How does an antibody grip a surface where charged side chains lie beside aromatic and aliphatic ones? This site on a bacterial DUF1272 domain-containing protein poses that problem: covering nonpolar surface is favorable, but burying a charge without a partner is costly.

Target sequence: MKKKISLQLLTQIGMLEIRPTCEHCNKALPYNSKEAMICTFECTFCKDCVDYVLQLVCPNCGGDFQPRPIRPSHLLSKYPVSAKTVYKPVNVEAHLKSINKT

Starting antibody Fv: VH: EVQLVQSGAEVKKPGSSVKVSCKASGGNFREGLTSWVRQAPGQGLEWMGVIILSIDLINYAQKFQGRVTITADESTSTAYMELSSLRSEDTAVYYCARPEDGLTTTRYWGQGTLVTVSS VL: NFMLTQPHSVSESPGKTVTISCTRSSGDIDSDRLQWYQQRPGSAPTTVIYEGDKRFSGVPDRFSGSIDSSSNSASLTISGLKTEDEADYYCQSYDISTRTHVFGGGTKLTVL

A model of the two together, with the target as the first chain:
């Protein structure tokens, strides 16, 4: 396998993606935010959205949320936050219907 | 740092309405919840409702549904709570409360507004 | 849809330790969404513990919070009691299912 492909694959597997904004409300969630929440696939929401909009259930995977760990600041130059901004407001009625079908 | 200053005490007759204001200075008013909590004389704290502007959310305690209206004016950083059809048992101190920036948990409380409902 | 139950009153001598319990009636106690407030007579409440065991700056470290999953309860512990600790104490949590905030009934602490 060429070095370029192997390096890309290792980088993707070995690093938590720190996304800069809440997927629902677009609130800024910098690397040291104490209110950023992530699901098992690293979809990122603020705690207010998790609590008051999502009822603790990820709209993308149906799993739970955990607080995002804070990357030590001295590692940010080598391992920067993601430039990926995801803005995908949740259809709240559809989401609540899907979690209430139990 | 956030400071919350509420409007002054009011004396109201049964059946009327009261509107209490809560002006925030400091912090990010649009983000974070503003909660309204009341305390009747000699009683515990009772949650009334919440507003979060950044996610367009207003939610009321079931006991007050239909009588309470919570609003906010972002341009003045002021939240309002209006309680209608007042009864003597609505006599209480009314508090607003807000979180510290970057947290969701209540940290700052207003000084309280005494509302007295007397016939 | 759940209640938080606290003892109505507790008392203890200056310099001693007191623990105030807060028991959740249904569903698991949620340390990430559990607060303790202090209210001195004639004053607005102040937040002494948030997220189960965390203190804001300015809260003395003799105030501590803990969670006991087996009894489904939270505790506020105050060591080295001082007369200024005489106050009402409330626990509070959030009910996800109803999107409502729930307060305990309050505990009056007397320092004798």
């Amino acid at each position: 396998m060429k070095k370029k492909i192997s390096l890309q694959l290792l980088t993707q597997i070995g690093m938590l993606e720190i996304r800069p904004t809440c997927e629902h409300c677009n609130k800024a969630l910098p690397y040291n935010s104490k209110e950023a929440m992530i699901c098992t696939f690293e979809c990122t929401f603020c705690k207010d959205c998790v609590d008051y909009v999502l009822q603790l259930v990820c709209p993308n995977c149906g799993g739970d949320f955990q607080p995002r760990p804070i990357r030590p600041s001295h590692l940010l130059s080598k391992y920067p936050v993601s430039a990926k901004t995801v803005y995908k407001p949740v259809n709240v009625e559809a989401h609540l219907k899907s979690i209430n079908k139990t | 740092e956030v400071q919350l200053v509420q409007s002054g005490a009011e004396v109201k007759k049964p059946g009327s309405s009261v509107k209490v204001s809560c002006k925030a200075s400091g912090g990010n008013f649009r983000e974070g919840l503003t909660s309204w909590v009341r305390q009747a004389p000699g009683q515990g704290l009772e949650w009334m409702g919440v507003i979060i502007l950044s996610i367009d959310l207003i939610n009321y305690a079931q006991k007050f549904q239909g009588r309470v209206t919570i609003t906010a004016d972002e341009s003045t950083s002021t939240a309002y709570m209006e309680l209608s059809s007042l009864r003597s048992e609505d006599t209480a101190v009314y508090y607003c409360a807000r979180p510290e920036d970057g947290l969701t948990t209540t940290r700052y409380w207003g000084q309280g507004t005494l509302v007295t409902v007397s016939s | 849809n759940f209640m938080l139950t606290q003892p109505h009153s507790v008392s203890e001598s200056p310099g001693k330790t007191v623990t105030i319990s807060c028991t959740r009636s249904s569903g698991d106690i949620d340390s990430d969404r559990l607060q303790w407030y202090q209210q001195r007579p004639g004053s607005a409440p102040t937040t002494v513990i948030y997220e189960g065991d965390k203190r804001f700056s300015g809260v003395p470290d003799r105030f501590s919070g803990s969670i006991d999953s087996s009894s489904n309860s939270a505790s506020l512990t105050i060591s080295g009691l001082k007369t200024e600790d005489e106050a009402d104490y409330y626990c509070q949590s959030y009910d996800i299912s109803t999107r409502t905030h729930v307060f305990g009934g309050g505990t009056k602490l007397t320092v004798l």

All structures and effects on binding here come from computation, not experiment. Numbering is sequential along each chain, and the template is the best design so far.

What happens when heavy-chain p.Ser54Asn in CDR-H2 joins light-chain p.Tyr94Leu and p.Ile96His in CDR-L3?

Prediction: The design far outperforms the start in silico and becomes the template. Light-chain Leu94 still lies against target Asp51 and Tyr52, without tyrosine's hydrogen bond to the Asp51 backbone. Light-chain His96 keeps contact with target Gln55 and Leu56, while heavy-chain Asn54 remains peripheral. Light-chain Ser97 gains a backbone hydrogen bond to target Gln55, and heavy-chain Glu31 loses its salt bridge to target Lys27. No single replacement can take the credit.

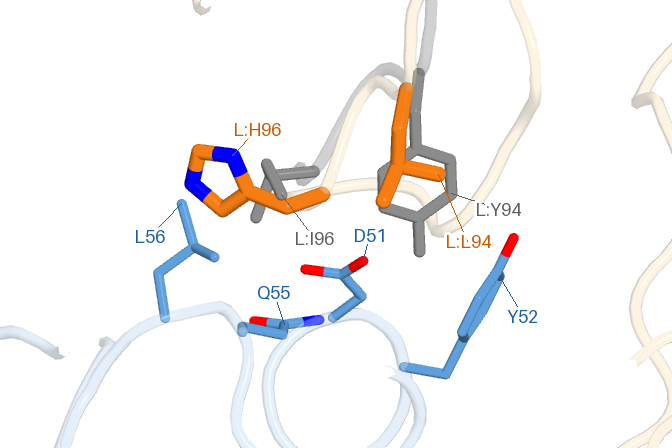
Light-chain p.Ile96His and p.Tyr94Leu, with old side chains gray, new ones orange, and target Asp51, Tyr52, Gln55 and Leu56 blue. In every panel, a dashed line is a polar contact in that particular model; some don't hold up in repeat predictions, and the text doesn't count them.

How does heavy-chain p.Glu31Trp in CDR-H1 fare?

Prediction: It underperforms the template in silico. Tryptophan touches target Lys27 as glutamate does, but heavy-chain Ile52 loses contact with target Asp48. The bulky ring may disturb the neighboring fit.

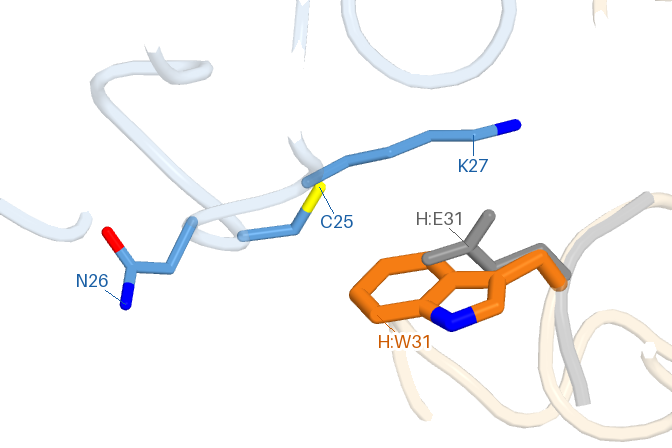
Heavy-chain p.Glu31Trp beside target Cys25, Asn26 and Lys27.

What follows from combining heavy-chain p.Leu57Met and p.Thr104Lys with light-chain p.Ser97Asn?

Prediction: In silico, this design underperforms by a wide margin. In the template, the replaced residues meet target Tyr52, the Glu35/Lys47/Asp48 cluster and Gln55, respectively. The new complex cannot be modelled reliably, so its contacts offer no explanation.

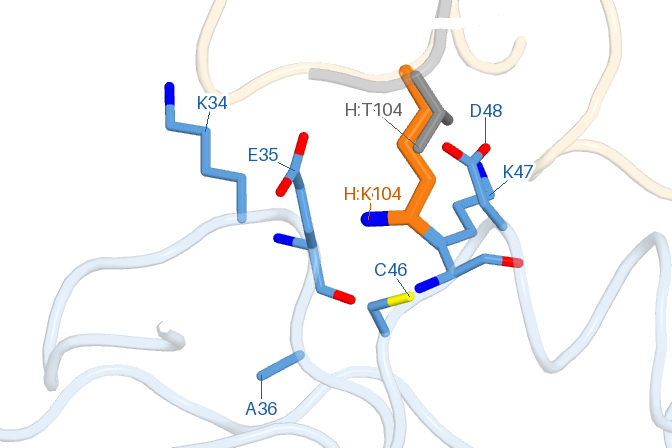
Heavy-chain p.Thr104Lys near target Glu35, Lys47 and Asp48.

What about heavy-chain p.Glu31Lys and p.Ile55Val with light-chain p.Leu34Val?

Prediction: The combination greatly underperforms in silico. In the template, heavy-chain Glu31 and Ile55 touch target Lys27 and Cys25, respectively, while light-chain Leu34 has no consistent partner. Lysine might repel target Lys27, but without a dependable model of the complex this remains conjecture.

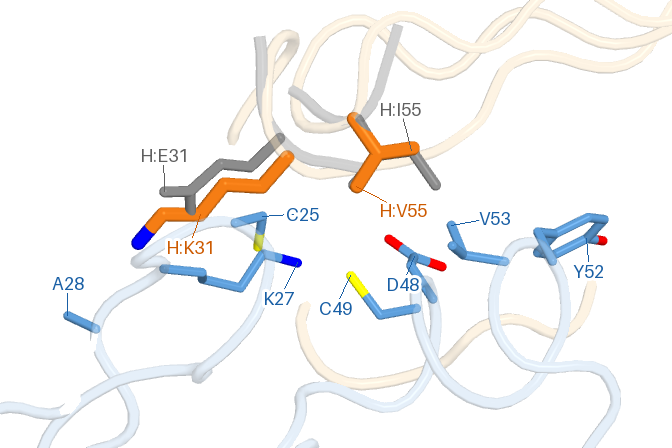
Heavy-chain p.Ile55Val and p.Glu31Lys with target Cys25, Lys27, Asp48 and Tyr52.

What does heavy-chain p.Leu33His do in CDR-H1?

Prediction: It outperforms the template in silico and is carried forward. Leucine rests against target Tyr52, whereas histidine makes no persistent target contact. Heavy-chain Ile55 now reaches target Asp48, and light-chain His96 shifts its packing from target Gln55 to Asp51. The benefit may be indirect, and the contacts do not settle its cause.

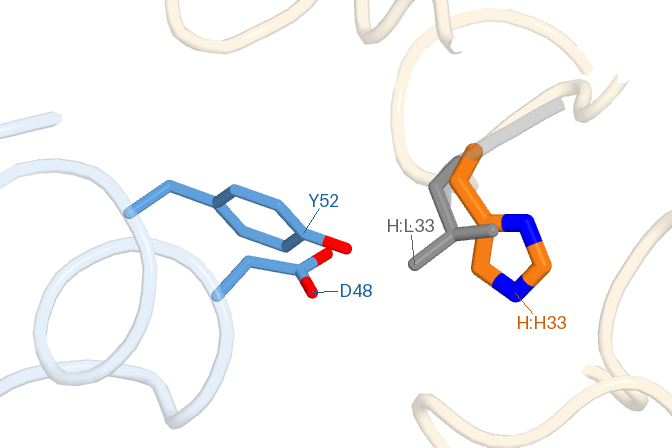
Heavy-chain p.Leu33His near target Asp48 and Tyr52.

Does removing a charge through heavy-chain p.Glu31Asn matter?

Prediction: The design roughly matches the template in silico and is not kept. Asparagine retains contact with target Lys27 but lacks the backbone hydrogen bond that glutamate makes in this template. Negative charge appears dispensable here.

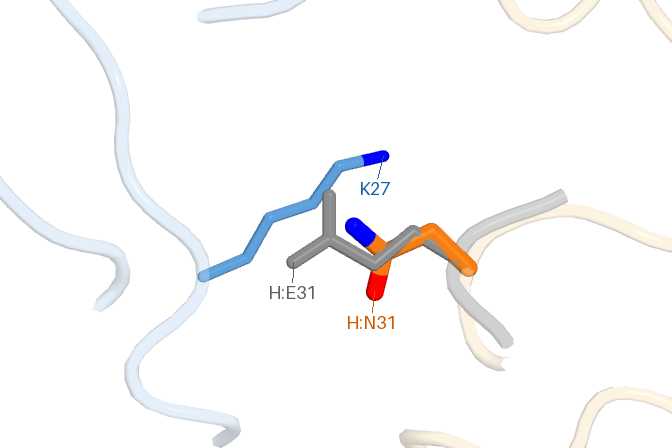
Heavy-chain p.Glu31Asn beside target Lys27.

What is the effect of heavy-chain p.Leu57Phe in CDR-H2?

Prediction: Phenylalanine outperforms leucine in silico, giving a new template. Both lie against target Tyr52, but an aromatic ring plausibly offers tyrosine a broader, more rigid partner. The gain comes even though light-chain Arg33 and His96 lose packing against target Asp51.

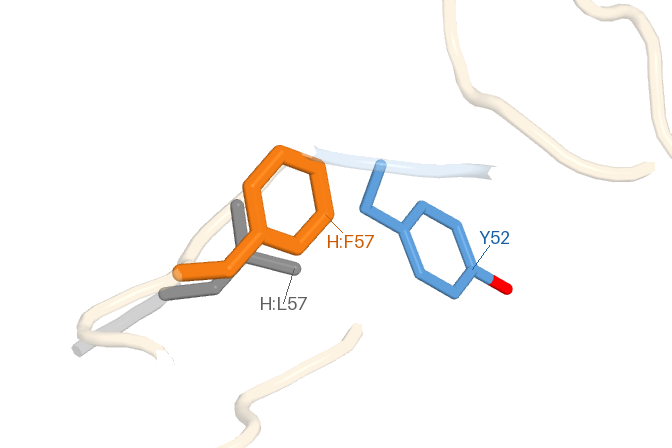
Heavy-chain p.Leu57Phe beside target Tyr52.

What if light-chain p.His96Ile restores the starting residue?

Prediction: The two designs are about level in silico, so histidine stays. Isoleucine keeps the backbone hydrogen bond to target Gln55 and the contact with Leu56, adding packing against Asp51 and Gln55. Meanwhile, heavy-chain Ile52 loses target Asp48. The extra local contact brings no net advantage.

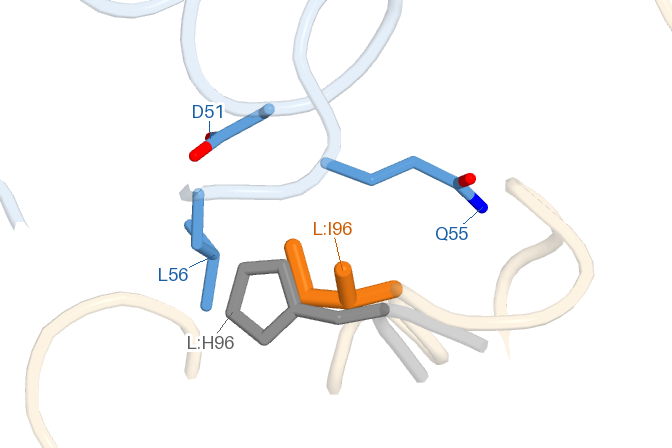
Light-chain p.His96Ile with target Asp51, Gln55 and Leu56.

How does CDR-H3 respond to heavy-chain p.Gly102Lys?

Prediction: Performance is essentially unchanged in silico, and glycine is retained. Either residue only grazes target Lys34 and Glu35, so the added charge apparently finds no firm partner. Elsewhere, heavy-chain Ile55 gains target Cys49, while heavy-chain Ile52 and Thr104 lose target Asp48.

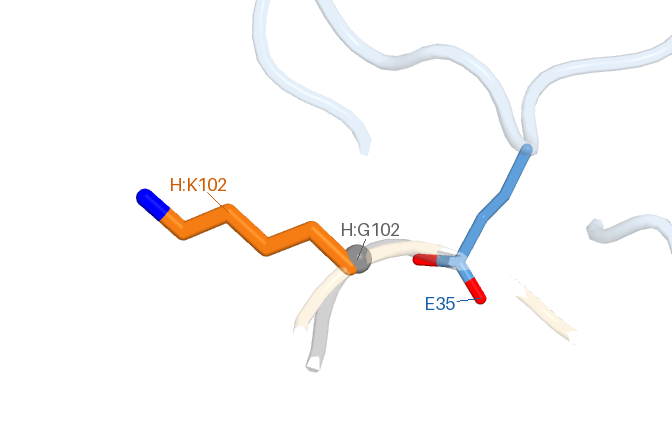
Heavy-chain p.Gly102Lys near target Glu35.

What comes of placing a ring in CDR-H2 with heavy-chain p.Asn54Phe?

Prediction: The result underperforms the template in silico. Phenylalanine presses against target Cys25 and Lys27, which asparagine merely brushes, but adjacent heavy-chain Ile55 loses target Val53. The ring may make its contacts at its neighbor's expense.

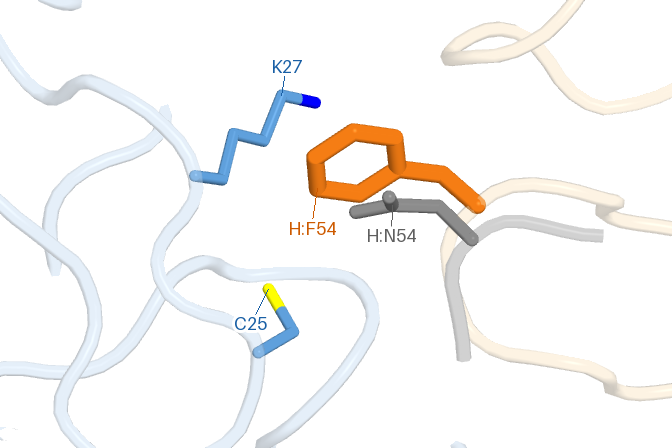
Heavy-chain p.Asn54Phe beside target Cys25 and Lys27.

How does a small polar side chain fare in light-chain p.His96Ser?

Prediction: Serine about equals histidine in silico, leaving the template unchanged. The backbone hydrogen bond to target Gln55 and the contact with Leu56 persist, although light-chain Leu94 loses target Tyr52. A role resting on the backbone would explain why histidine, isoleucine and serine all serve.

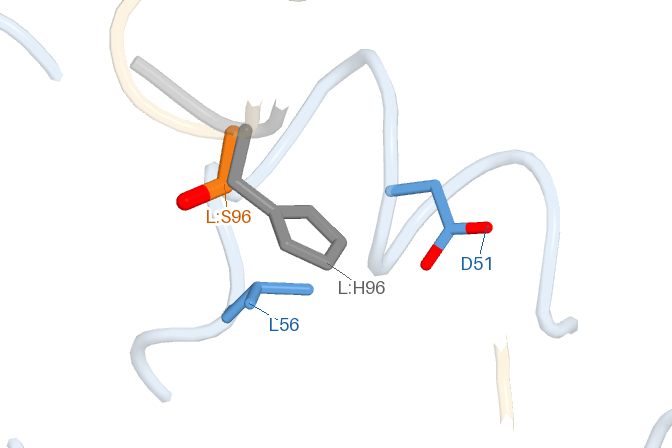
Light-chain p.His96Ser with target Asp51 and Leu56.

What if light-chain p.His96Ser accompanies heavy-chain p.Ile55Val and p.Gly102His?

Prediction: Together they underperform in silico. Heavy-chain Ile55 touches target Cys25, Asp48, Tyr52 and Val53, whereas the shorter valine meets only Cys49. Heavy-chain His102 stays marginal, and light-chain Ser96 preserves its position's contacts. Valine is the likeliest cause, although it is not tested alone.

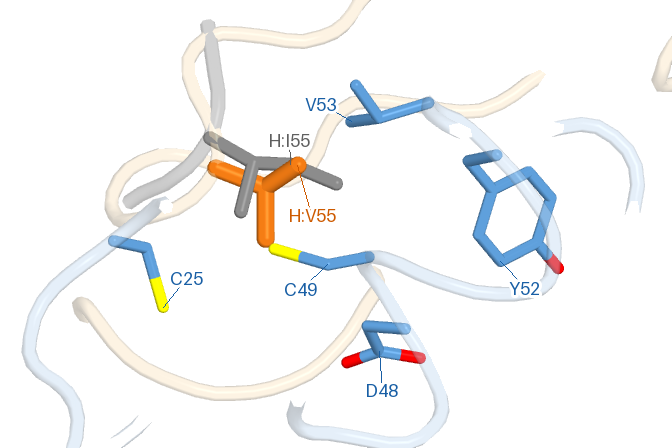
Heavy-chain p.Ile55Val among target Cys25, Asp48, Cys49, Tyr52 and Val53.

What does an amide in CDR-H3 bring, through heavy-chain p.Thr104Asn?

Prediction: It is a near tie in silico, and threonine stays. Threonine fits against target Glu35, Lys47 and Asp48, while asparagine keeps the Lys47 contact and hydrogen-bonds to Asp48 and Asp51. Those bonds may only repay the lost packing and the cost of shedding water.

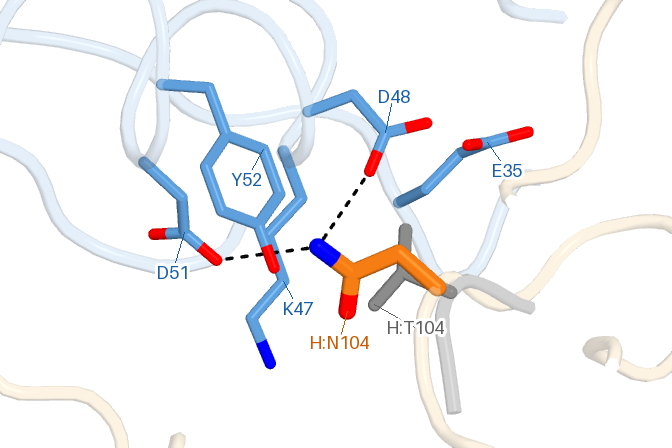
Heavy-chain p.Thr104Asn with target Glu35, Lys47, Asp48 and Asp51.

How does heavy-chain p.Gly102Tyr combine with light-chain p.Arg33Tyr and p.Leu94Ile?

Prediction: This design markedly underperforms in silico, falling far below the template. In CDR-L1, light-chain Tyr33 hydrogen-bonds to target Lys47 and Asp51, but arginine's salt bridge to Asp51 is gone, as is the backbone hydrogen bond from light-chain Asp32 to target Lys47. Light-chain Ile94 loses target Asp51 and scarcely reaches Tyr52. Heavy-chain Tyr102 takes over the contact with target Lys34 from heavy-chain Leu103. The light-chain losses plausibly matter, but the replacements cannot be judged separately.

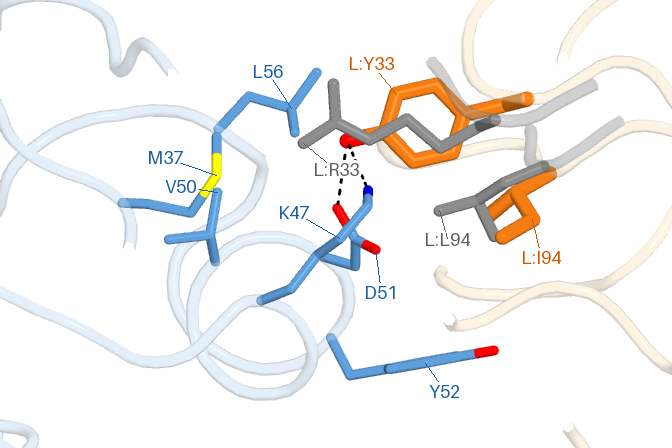
Light-chain p.Arg33Tyr and p.Leu94Ile near target Lys47, Asp51 and Tyr52.

What results from heavy-chain p.Phe57Tyr and p.Leu103Arg with light-chain p.His96Ser?

Prediction: The design performs on a par with the template in silico and is not adopted. Heavy-chain Tyr57 still meets target Tyr52, and heavy-chain Arg103 keeps contact with target Lys34 despite their like charges. Light-chain Ser96 holds its backbone hydrogen bond to target Gln55, while light-chain Ser97 loses its own. Heavy-chain Glu31 gains a salt bridge to target Lys27, so gains and losses may cancel.

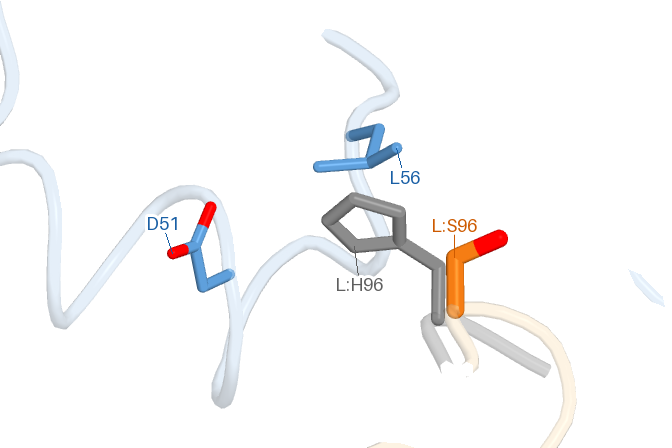
Light-chain p.His96Ser beside target Asp51 and Leu56.

The best design carries heavy-chain p.Leu33His, p.Ser54Asn and p.Leu57Phe with light-chain p.Tyr94Leu and p.Ile96His. It far outperforms the start in silico, and its interface is modelled with confidence.

Its sequence: VH: EVQLVQSGAEVKKPGSSVKVSCKASGGNFREGHTSWVRQAPGQGLEWMGVIILNIDFINYAQKFQGRVTITADESTSTAYMELSSLRSEDTAVYYCARPEDGLTTTRYWGQGTLVTVSS VL: NFMLTQPHSVSESPGKTVTISCTRSSGDIDSDRLQWYQQRPGSAPTTVIYEGDKRFSGVPDRFSGSIDSSSNSASLTISGLKTEDEADYYCQSLDHSTRTHVFGGGTKLTVL

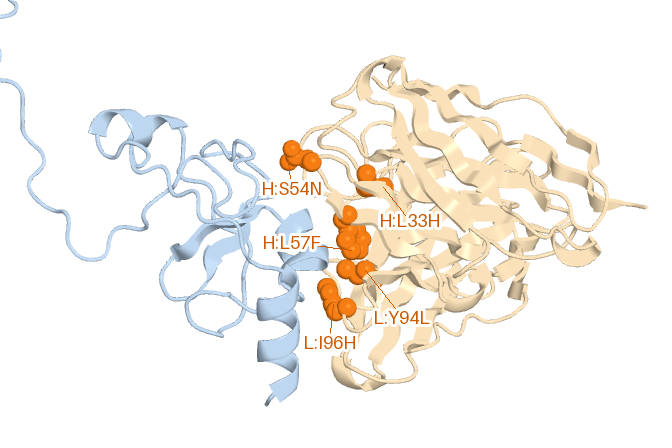
The whole final complex, with the target pale blue, the binder pale orange and side chains that differ from the start as orange spheres.

For this target, the predictions favor a largely nonpolar surround for its Tyr52: an aromatic ring at heavy-chain 57, isoleucines at heavy-chain 52 and 55, and leucine at light-chain 94. They also prefer histidine to leucine at heavy-chain 33. In the favored model, light-chain Arg33 and Glu51 pair with target Asp51 and Lys47, respectively, while CDR-L3 makes backbone hydrogen bonds to target Gln55. Of these preferences, only those at heavy-chain 33 and 57 rest on single replacements.

The predictions leave room for varied side chains at light-chain 96 and for asparagine at heavy-chain 31 or 104. They disfavor bulky aromatics at heavy-chain 31 and 54 and, less certainly, shortening heavy-chain Ile55 or giving up the salt bridge of light-chain Arg33.